Biochemist: The target is a class II aldolase/adducin family protein from Methanobacteriales.

Target sequence: MNIKELVKAAHYLYSSGLVLGSAGNISIRLSMGEIAITPTGVPLSLVTEENVAIVGMDGSRLLGGDPSSELYLHLGIYKVRKDIKSIVHTHSPYATAFAFSDKRLKGLEGFNGVEEDSMVEVAYHKPGSLELARECAEKIKEGKILILKNHGVVCCGSNLREAIQLAEFIEQSAKTQFLAYILTKI

Starting minibinder: SNLFDPDAEQSDTPAGRLKRLIRRRIEEEKRRVGGRFNSKTRMRVVRRVLKENGVKLSEQQFFLLDPQFI

Here is the predicted structure of the unmutated complex.
């Protein structure tokens, strides 16, 4: 996985509607010691090879722009899970709506790759905080998808394609569950 | 080459020696307090040893170091 692929993925997430404005961030593991992560304050549609941040596992900025405000959420996950090579964080509407509610996302027959035991809830913490990063690192040991209460979703993969597919599947699953719920109420 | 390198503990470098010292002090504290040992106790030991050895880290750096001692 390389920086060019990360840039294409950022543009795809924006065009597909999984992120909006300057919300959302995505990273890849370049090596055992380095990641590439999208910059803070830049809409994913405007990410370039030049403004992507290259960051060491010690938190040092090596090249590019200023990293996402969720940098430590990403680094914490990479430190505890060597098999994770890409992380996608979204605020997609249907999955995020479940994060703001007391309702849990369920596994739906026909939505392969999204299983209930792979989705783990994370309590609300201020976005960008070390408290959020710490709980995410603890909880990712239990699954691949973190539901950040009152915030959004984090999807982890062994590659960039898997992480993006999880983000797409969880949003589609959430949309289907919401619509099915509405149909039972009318 | 530094405290954040997962292989440093096995080396005969200042960082490797310091990582081994931290691990030993954690084990000593576990024995001293028994079942009351927790993540807060662990981090207190880490911070104390680093301070005693003149190492200053930001809170972000402590966070990134912490997973290596769990």
């Amino acid at each position: 996985m390389n920086i060019k692929e990360l840039v294409k993925a950022a543009h795809y997430l924006y065009s597909s509607g999984l992120v909006l404005g300057s919300a959302g961030n995505i990273s890849i593991r370049l090596s055992m010691g380095e990641i590439a992560i999208t910059p803070t304050g830049v809409p994913l549609s405007l990410v370039t090879e030049e403004n992507v941040a290259i960051v060491g596992m010690d938190g040092s900025r090596l090249l590019g722009g200023d990293p996402s405000s969720e940098l430590y959420l990403h680094l914490g996950i990479y430190k505890v899970r060597k098999d994770i090579k890409s992380i996608v964080h979204t605020h997609s509407p249907y999955a995020t709506a479940f994060a703001f509610s007391d309702k849990r996302l369920k596994g739906l027959e026909g939505f392969n790759g999204v299983e209930e035991d792979s989705m783990v809830e994370v309590a609300y913490h201020k976005p960008g905080s070390l408290e959020l990063a710490r709980e995410c690192a603890e909880k990712i040991k239990e699954g691949k998808i973190l539901i950040l209460k009152n915030h959004g979703v984090v999807c982890c993969g062994s590659n960039l394609r898997e992480a993006i597919q999880l983000a797409e599947f969880i949003e589609q699953s959430a949309k289907t569950q919401f619509l099915a719920y509405i149909l039972t109420k009318i | 080459s530094n405290l954040f390198d997962p292989d440093a503990e096995q080396s005969d470098t200042p960082a490797g020696r310091l990582k081994r010292l931290i691990r030993r002090r954690i084990e000593e504290e576990k024995r001293r307090v028994g079942g009351r040992f927790n993540s807060k106790t662990r981090m207190r030991v880490v911070r104390r040893v680093l301070k005693e050895n003149g190492v200053k880290l930001s809170e972000q750096q402590f966070f990134l170091l912490d997973p290596q001692f769990i």

All structures and binding outcomes here are predictions from computer-built interfaces, not measurements.

Is the binder swap p.Asp66Tyr predicted to improve on the starting design?

Structural biologist: No, it is a predicted step backward. An aromatic ring replaces a negative charge in the binder's third helix. Neither version can be placed reliably on the target, so contacts cannot explain the loss.

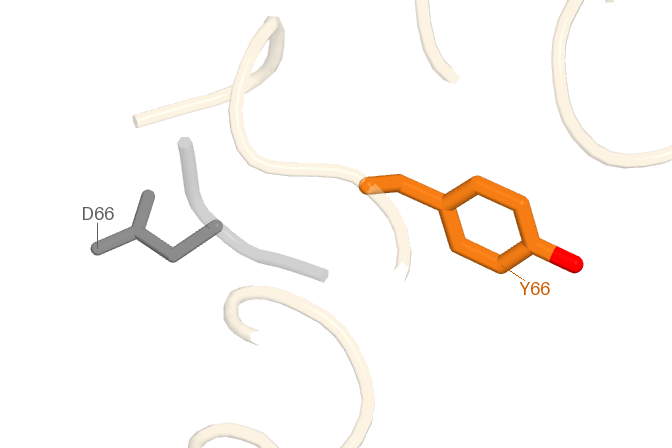
Close-up of p.Asp66Tyr, with the old side chain gray and the new one orange; target residues, otherwise blue, are too distant to appear. Only one of the repeated predictions is pictured each time, with dashes for its possible hydrogen bonds; some don't hold up in repeat predictions, and the text doesn't count them.

Biochemist: Compare the p.Phe4Ser, p.Phe63Ile and p.Leu64Glu variant with the current lead, still the starting design. Which should bind more tightly?

Structural biologist: The current lead, by prediction. The variant removes aromatic rings from a binder loop and helix 3, and turns a helix 3 leucine acidic. Losing hydrophobic surface may matter, but there is no dependable binding arrangement to check that against.

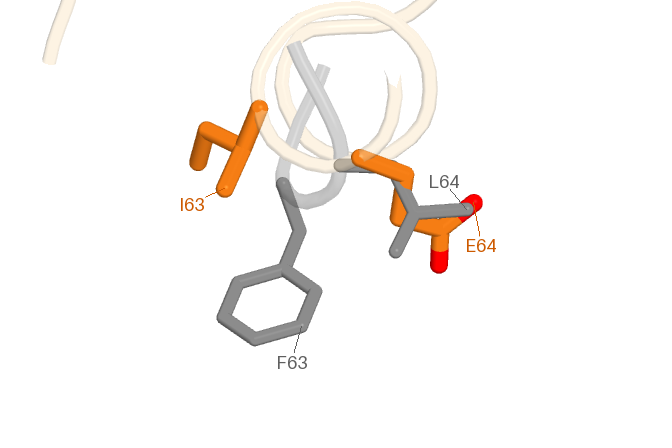
Close-up of p.Leu64Glu and p.Phe63Ile, with no target residue near enough to draw.

Biochemist: Is p.Ile70Ala likely to strengthen binding?

Structural biologist: No, it is predicted to be about neutral, so the lead keeps Ile70. The swap trims the binder's terminal side chain to a methyl group, and docking is uncertain either way.

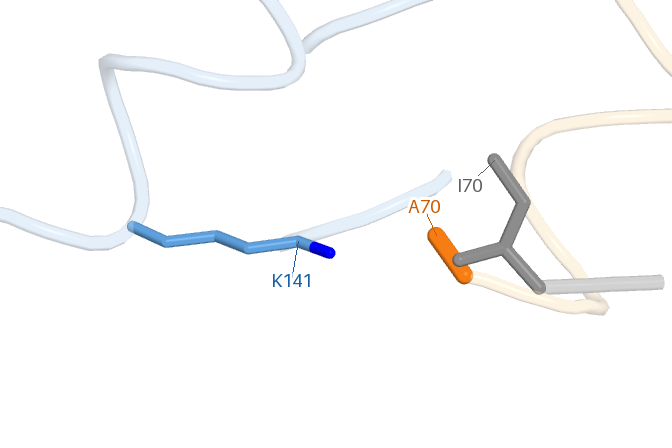
Close-up of p.Ile70Ala with target Lys141.

Biochemist: Does combining p.Phe63Trp and p.Asp66Trp sacrifice binding strength?

Structural biologist: Yes, predicted strength falls. Two bulky indole rings on helix 3 offer more surface to bury, yet the binder still finds no clear seat on the target.

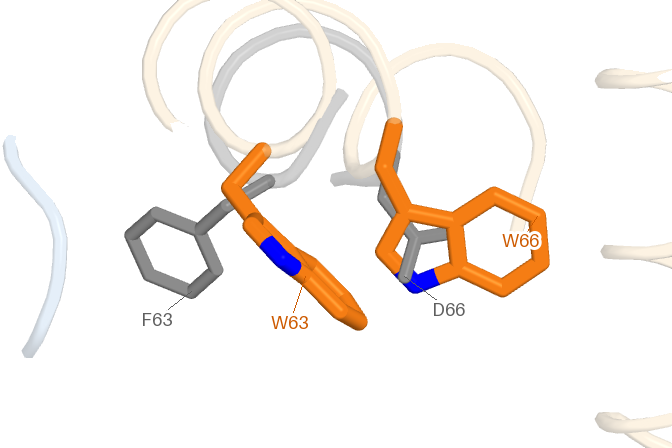
Close-up of p.Phe63Trp and p.Asp66Trp, with no target residue within drawing range.

Biochemist: Which better describes the p.Phe63Tyr and p.Gln68Met variant: stronger than the current lead, or weaker?

Structural biologist: Stronger in the predictions, and it becomes the current lead. A defined interface now appears. Binder Tyr63 nestles against target Tyr72, Gly76, Leu130, Ala133 and Arg134, and hydrogen-bonds to the backbone of Ala133. The small glycine and alanine plausibly leave room for a ring between the larger side chains. Binder Met68 makes no lasting contact, but the swaps come together, so neither can take sole credit.

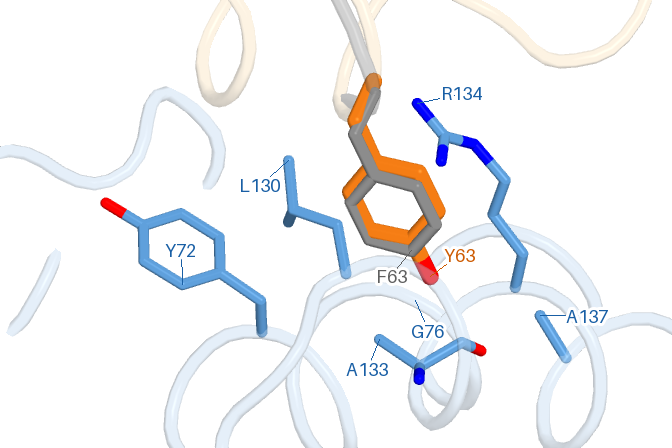
Close-up of p.Phe63Tyr with target Tyr72, Gly76, Leu130, Ala133, Arg134 and Ala137.

Biochemist: Is p.Gln60Arg with p.Tyr63Glu likely to harm binding?

Structural biologist: Yes, the predicted harm is large. In the lead, binder Gln60 rests against target Tyr72 while binder Tyr63 fills the neighboring hollow. The variant loses that defined arrangement. Putting a carboxylate into a mostly nonpolar site is a plausible cause, although the arginine may contribute.

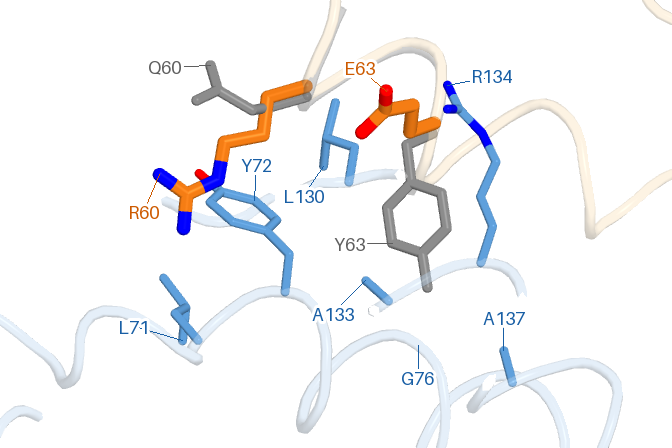
Close-up of p.Tyr63Glu and p.Gln60Arg with target residues including Tyr72, Leu130 and Arg134.

Biochemist: Is the p.Glu59Tyr, p.Leu64Thr and p.Asp66Val variant expected to be an improvement?

Structural biologist: No, it is a large predicted step backward, with no reliable placement. In the lead, binder Glu59 only grazes target Leu130, and binder Asp66 has no regular partner. Binder Leu64, however, lies against target Asp58, Tyr72, Leu75 and Lys79, and its backbone hydrogen-bonds to that lysine. Smaller, more polar threonine probably covers this patch poorly, though its effect is not isolated.

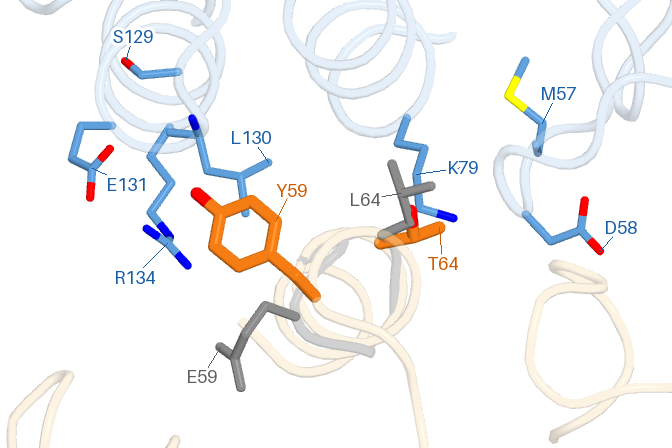
Close-up of p.Leu64Thr and p.Glu59Tyr with target residues including Asp58, Lys79 and Leu130.

Biochemist: Which should bind more tightly, the p.Leu65Phe and p.Asp66Arg variant or the current lead?

Structural biologist: The current lead, by a wide predicted margin. The variant has no settled position, yet neither original residue touches the target consistently, so lost contacts do not explain it. The new arginine might repel target Arg134, or the phenylalanine might disturb the binder's own packing.

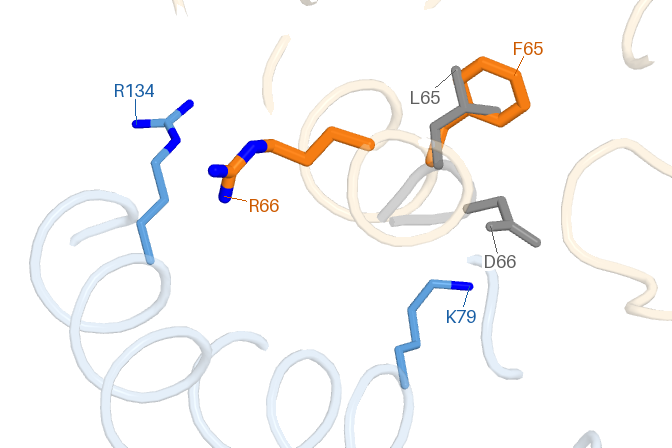
Close-up of p.Leu65Phe and p.Asp66Arg with target Lys79 and Arg134.

Biochemist: Are p.Glu59Gln, p.Leu64Tyr and p.Asp66Glu together likely to strengthen binding?

Structural biologist: No, they are predicted to weaken it greatly, and docking becomes uncertain. The swaps at binder positions 59 and 66 are chemically modest, which casts suspicion on position 64. Tyrosine may be too bulky for the space leucine occupies beside target Tyr72 and Leu75.

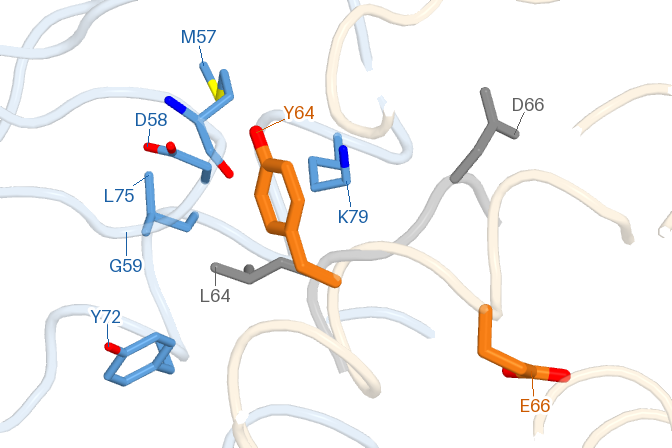
Close-up of p.Leu64Tyr and p.Asp66Glu with target residues including Asp58, Tyr72, Leu75 and Lys79.

Biochemist: Does p.Leu64Val with p.Asp66Val give up binding strength?

Structural biologist: Yes, a great deal in the predictions, along with any clear interface. Valine is hydrophobic, but it is shorter than leucine and less suited to a helix. The patch around target Leu75 may need leucine's particular shape. Still, every swap of binder Leu64 in this lead comes with one of Asp66, so their effects cannot be separated.

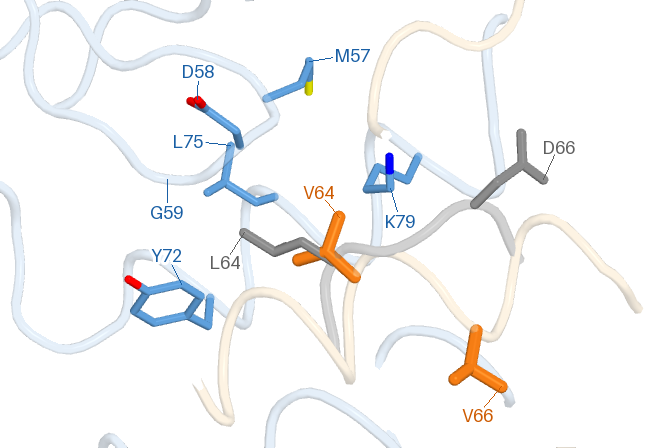
Close-up of p.Leu64Val and p.Asp66Val with target residues including Asp58, Tyr72, Leu75 and Lys79.

Biochemist: Is the p.Pro67Val variant better described as a stronger binder or a weaker one?

Structural biologist: A far stronger one by prediction, and it becomes the current lead. Binder Pro67 has no persistent contact, whereas Val67 presses against target Lys79 and Ala137. Replacing proline also restores a backbone amide hydrogen, which may steady helix 3.

The binder shifts and gains contacts elsewhere. Its Phe4 backbone hydrogen-bonds to target Lys79, its Asp7 forms a salt bridge with target Lys82, and its Ser39 hydrogen-bonds to target Glu138. The benefit thus seems to reach well beyond one side chain.

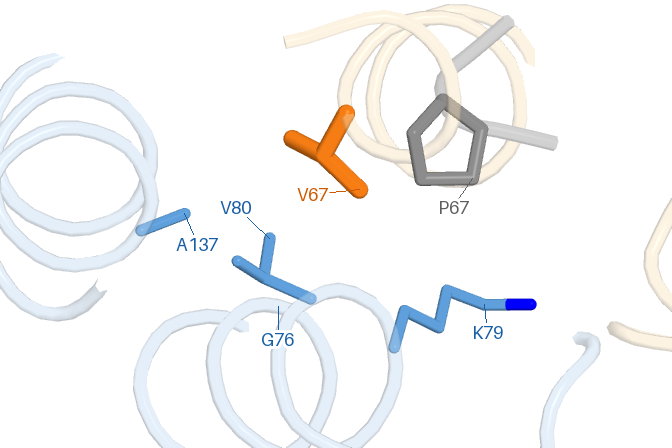
Close-up of p.Pro67Val with target Gly76, Lys79, Val80 and Ala137.

Biochemist: Is the combination of p.Ser39Tyr, p.Gln60Met and p.Ile70Glu likely to be harmful?

Structural biologist: Yes, computed binding drops sharply, and the placement becomes unreliable. All three binder positions have partners in the lead: Ser39 bonds to target Glu138, Gln60 meets target Tyr72 and Leu130, and Ile70 lies along target Ala137, Glu138 and Lys141. Tyrosine may crowd the serine's site, and glutamate may be repelled by target Glu138, but the blame cannot be divided.

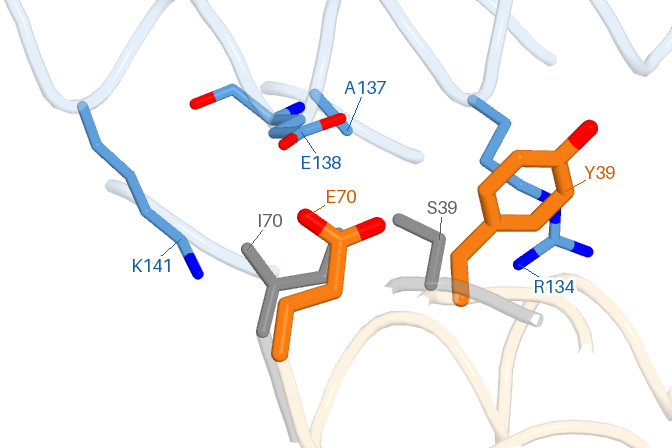
Close-up of p.Ile70Glu and p.Ser39Tyr with target Arg134, Ala137, Glu138 and Lys141.

Biochemist: Would p.Gln60Tyr with p.Phe62Tyr improve on the current lead?

Structural biologist: No, it is a major predicted setback that leaves no well-defined complex. Binder Phe62 only brushes target Arg134, while binder Gln60 sits against target Tyr72 and Leu130. A rigid ring may not fit where glutamine does, though the added hydroxyl at position 62 could also matter.

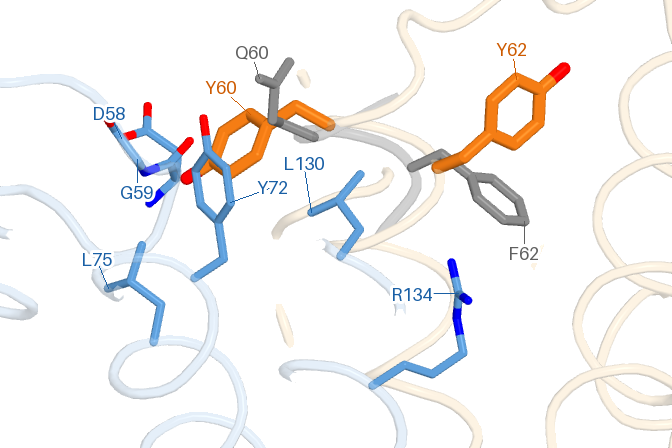
Close-up of p.Gln60Tyr and p.Phe62Tyr with target residues including Tyr72, Leu130 and Arg134.

Biochemist: Compare the p.Pro6Leu, p.Met43Gln and p.Tyr63Phe variant with the current lead. Which should hold the target more tightly?

Structural biologist: The variant is predicted to, and it takes over as lead. Binder Pro6 scarcely reaches target Met32 and Lys82, whereas Leu6 settles against both and against target Lys79. In helix 2, binder Gln43 contacts target Arg134, as the methionine does. Binder Phe63 keeps the ring's packing partners but loses tyrosine's hydrogen bonds to the target backbone at Tyr72 and Ala133. Those bonds appear dispensable here. Better loop packing may explain the gain, but no swap is tested alone.

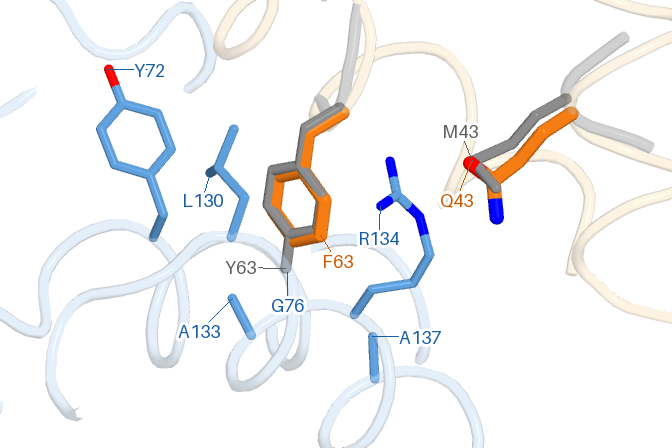
Close-up of p.Tyr63Phe and p.Met43Gln with target Tyr72, Gly76, Leu130, Ala133, Arg134 and Ala137.

Biochemist: Is p.Met68Gln with p.Ile70Arg likely to strengthen binding?

Structural biologist: No, modelled binding is much weaker, with no trustworthy docking. In the lead, binder Met68 leans on target Lys79, and binder Ile70 on target Ala137, Glu138 and Lys141. Both swaps replace nonpolar side chains that probably suit the lysines' hydrocarbon stems, and arginine may also repel target Lys141.

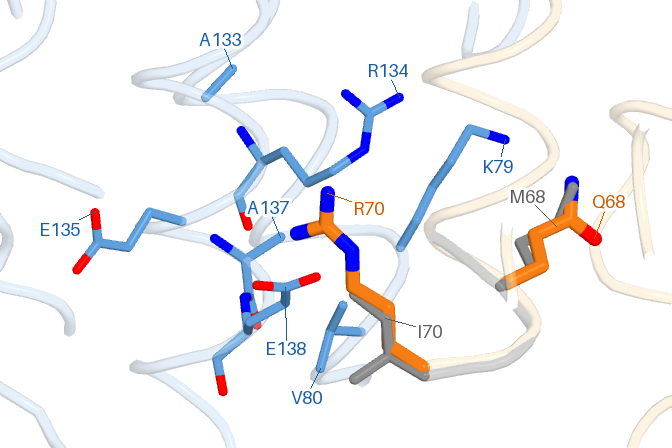
Close-up of p.Ile70Arg and p.Met68Gln with target residues including Lys79, Ala137 and Glu138.

Biochemist: Which design is best overall?

Structural biologist: The one carrying p.Pro6Leu, p.Met43Gln, p.Pro67Val and p.Gln68Met, with position 63 back to phenylalanine. It is predicted to bind far better than the start, through a confidently modelled interface.

Final sequence: SNLFDLDAEQSDTPAGRLKRLIRRRIEEEKRRVGGRFNSKTRQRVVRRVLKENGVKLSEQQFFLLDVMFI

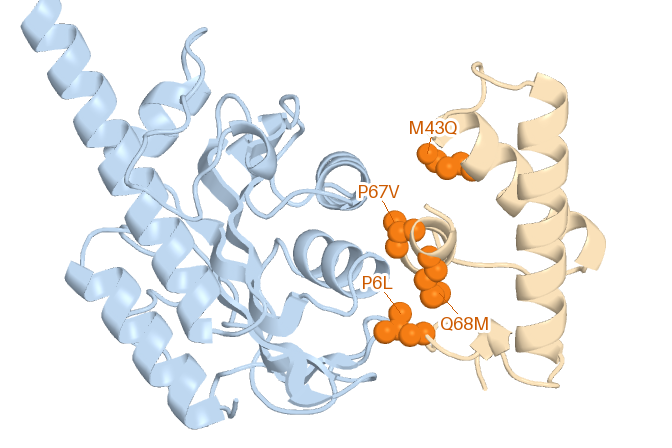
The final complex, with the target pale blue, the binder pale orange and side chains that differ from the start as orange spheres.

Biochemist: What does this target want from a binder?

Structural biologist: The predictions favor a largely nonpolar face on binder helix 3. That means phenylalanine or tyrosine at 63 for the hollow by target Gly76 and Ala133, leucine at 64 against target Tyr72 and Leu75, and valine rather than proline at 67, the only gain traced to a single swap. Binder Gln60 and the hydrophobic Phe4, Leu6, Met68 and Ile70 extend the packing.

Around that face, they favor complementary polar groups. Binder Asp7 and Asp66 form salt bridges with target Lys82 and Arg134, respectively. Binder Ser39 and Arg42 engage target Glu138, although Arg42 also sits near the like charge of target Arg134.

They disfavor variants with charges at binder positions 63, 64 or 70, larger residues at 39 or 60, or replacements for Leu64 or Asp66. Most of those warnings come from combined swaps, so they are less certain for any one position.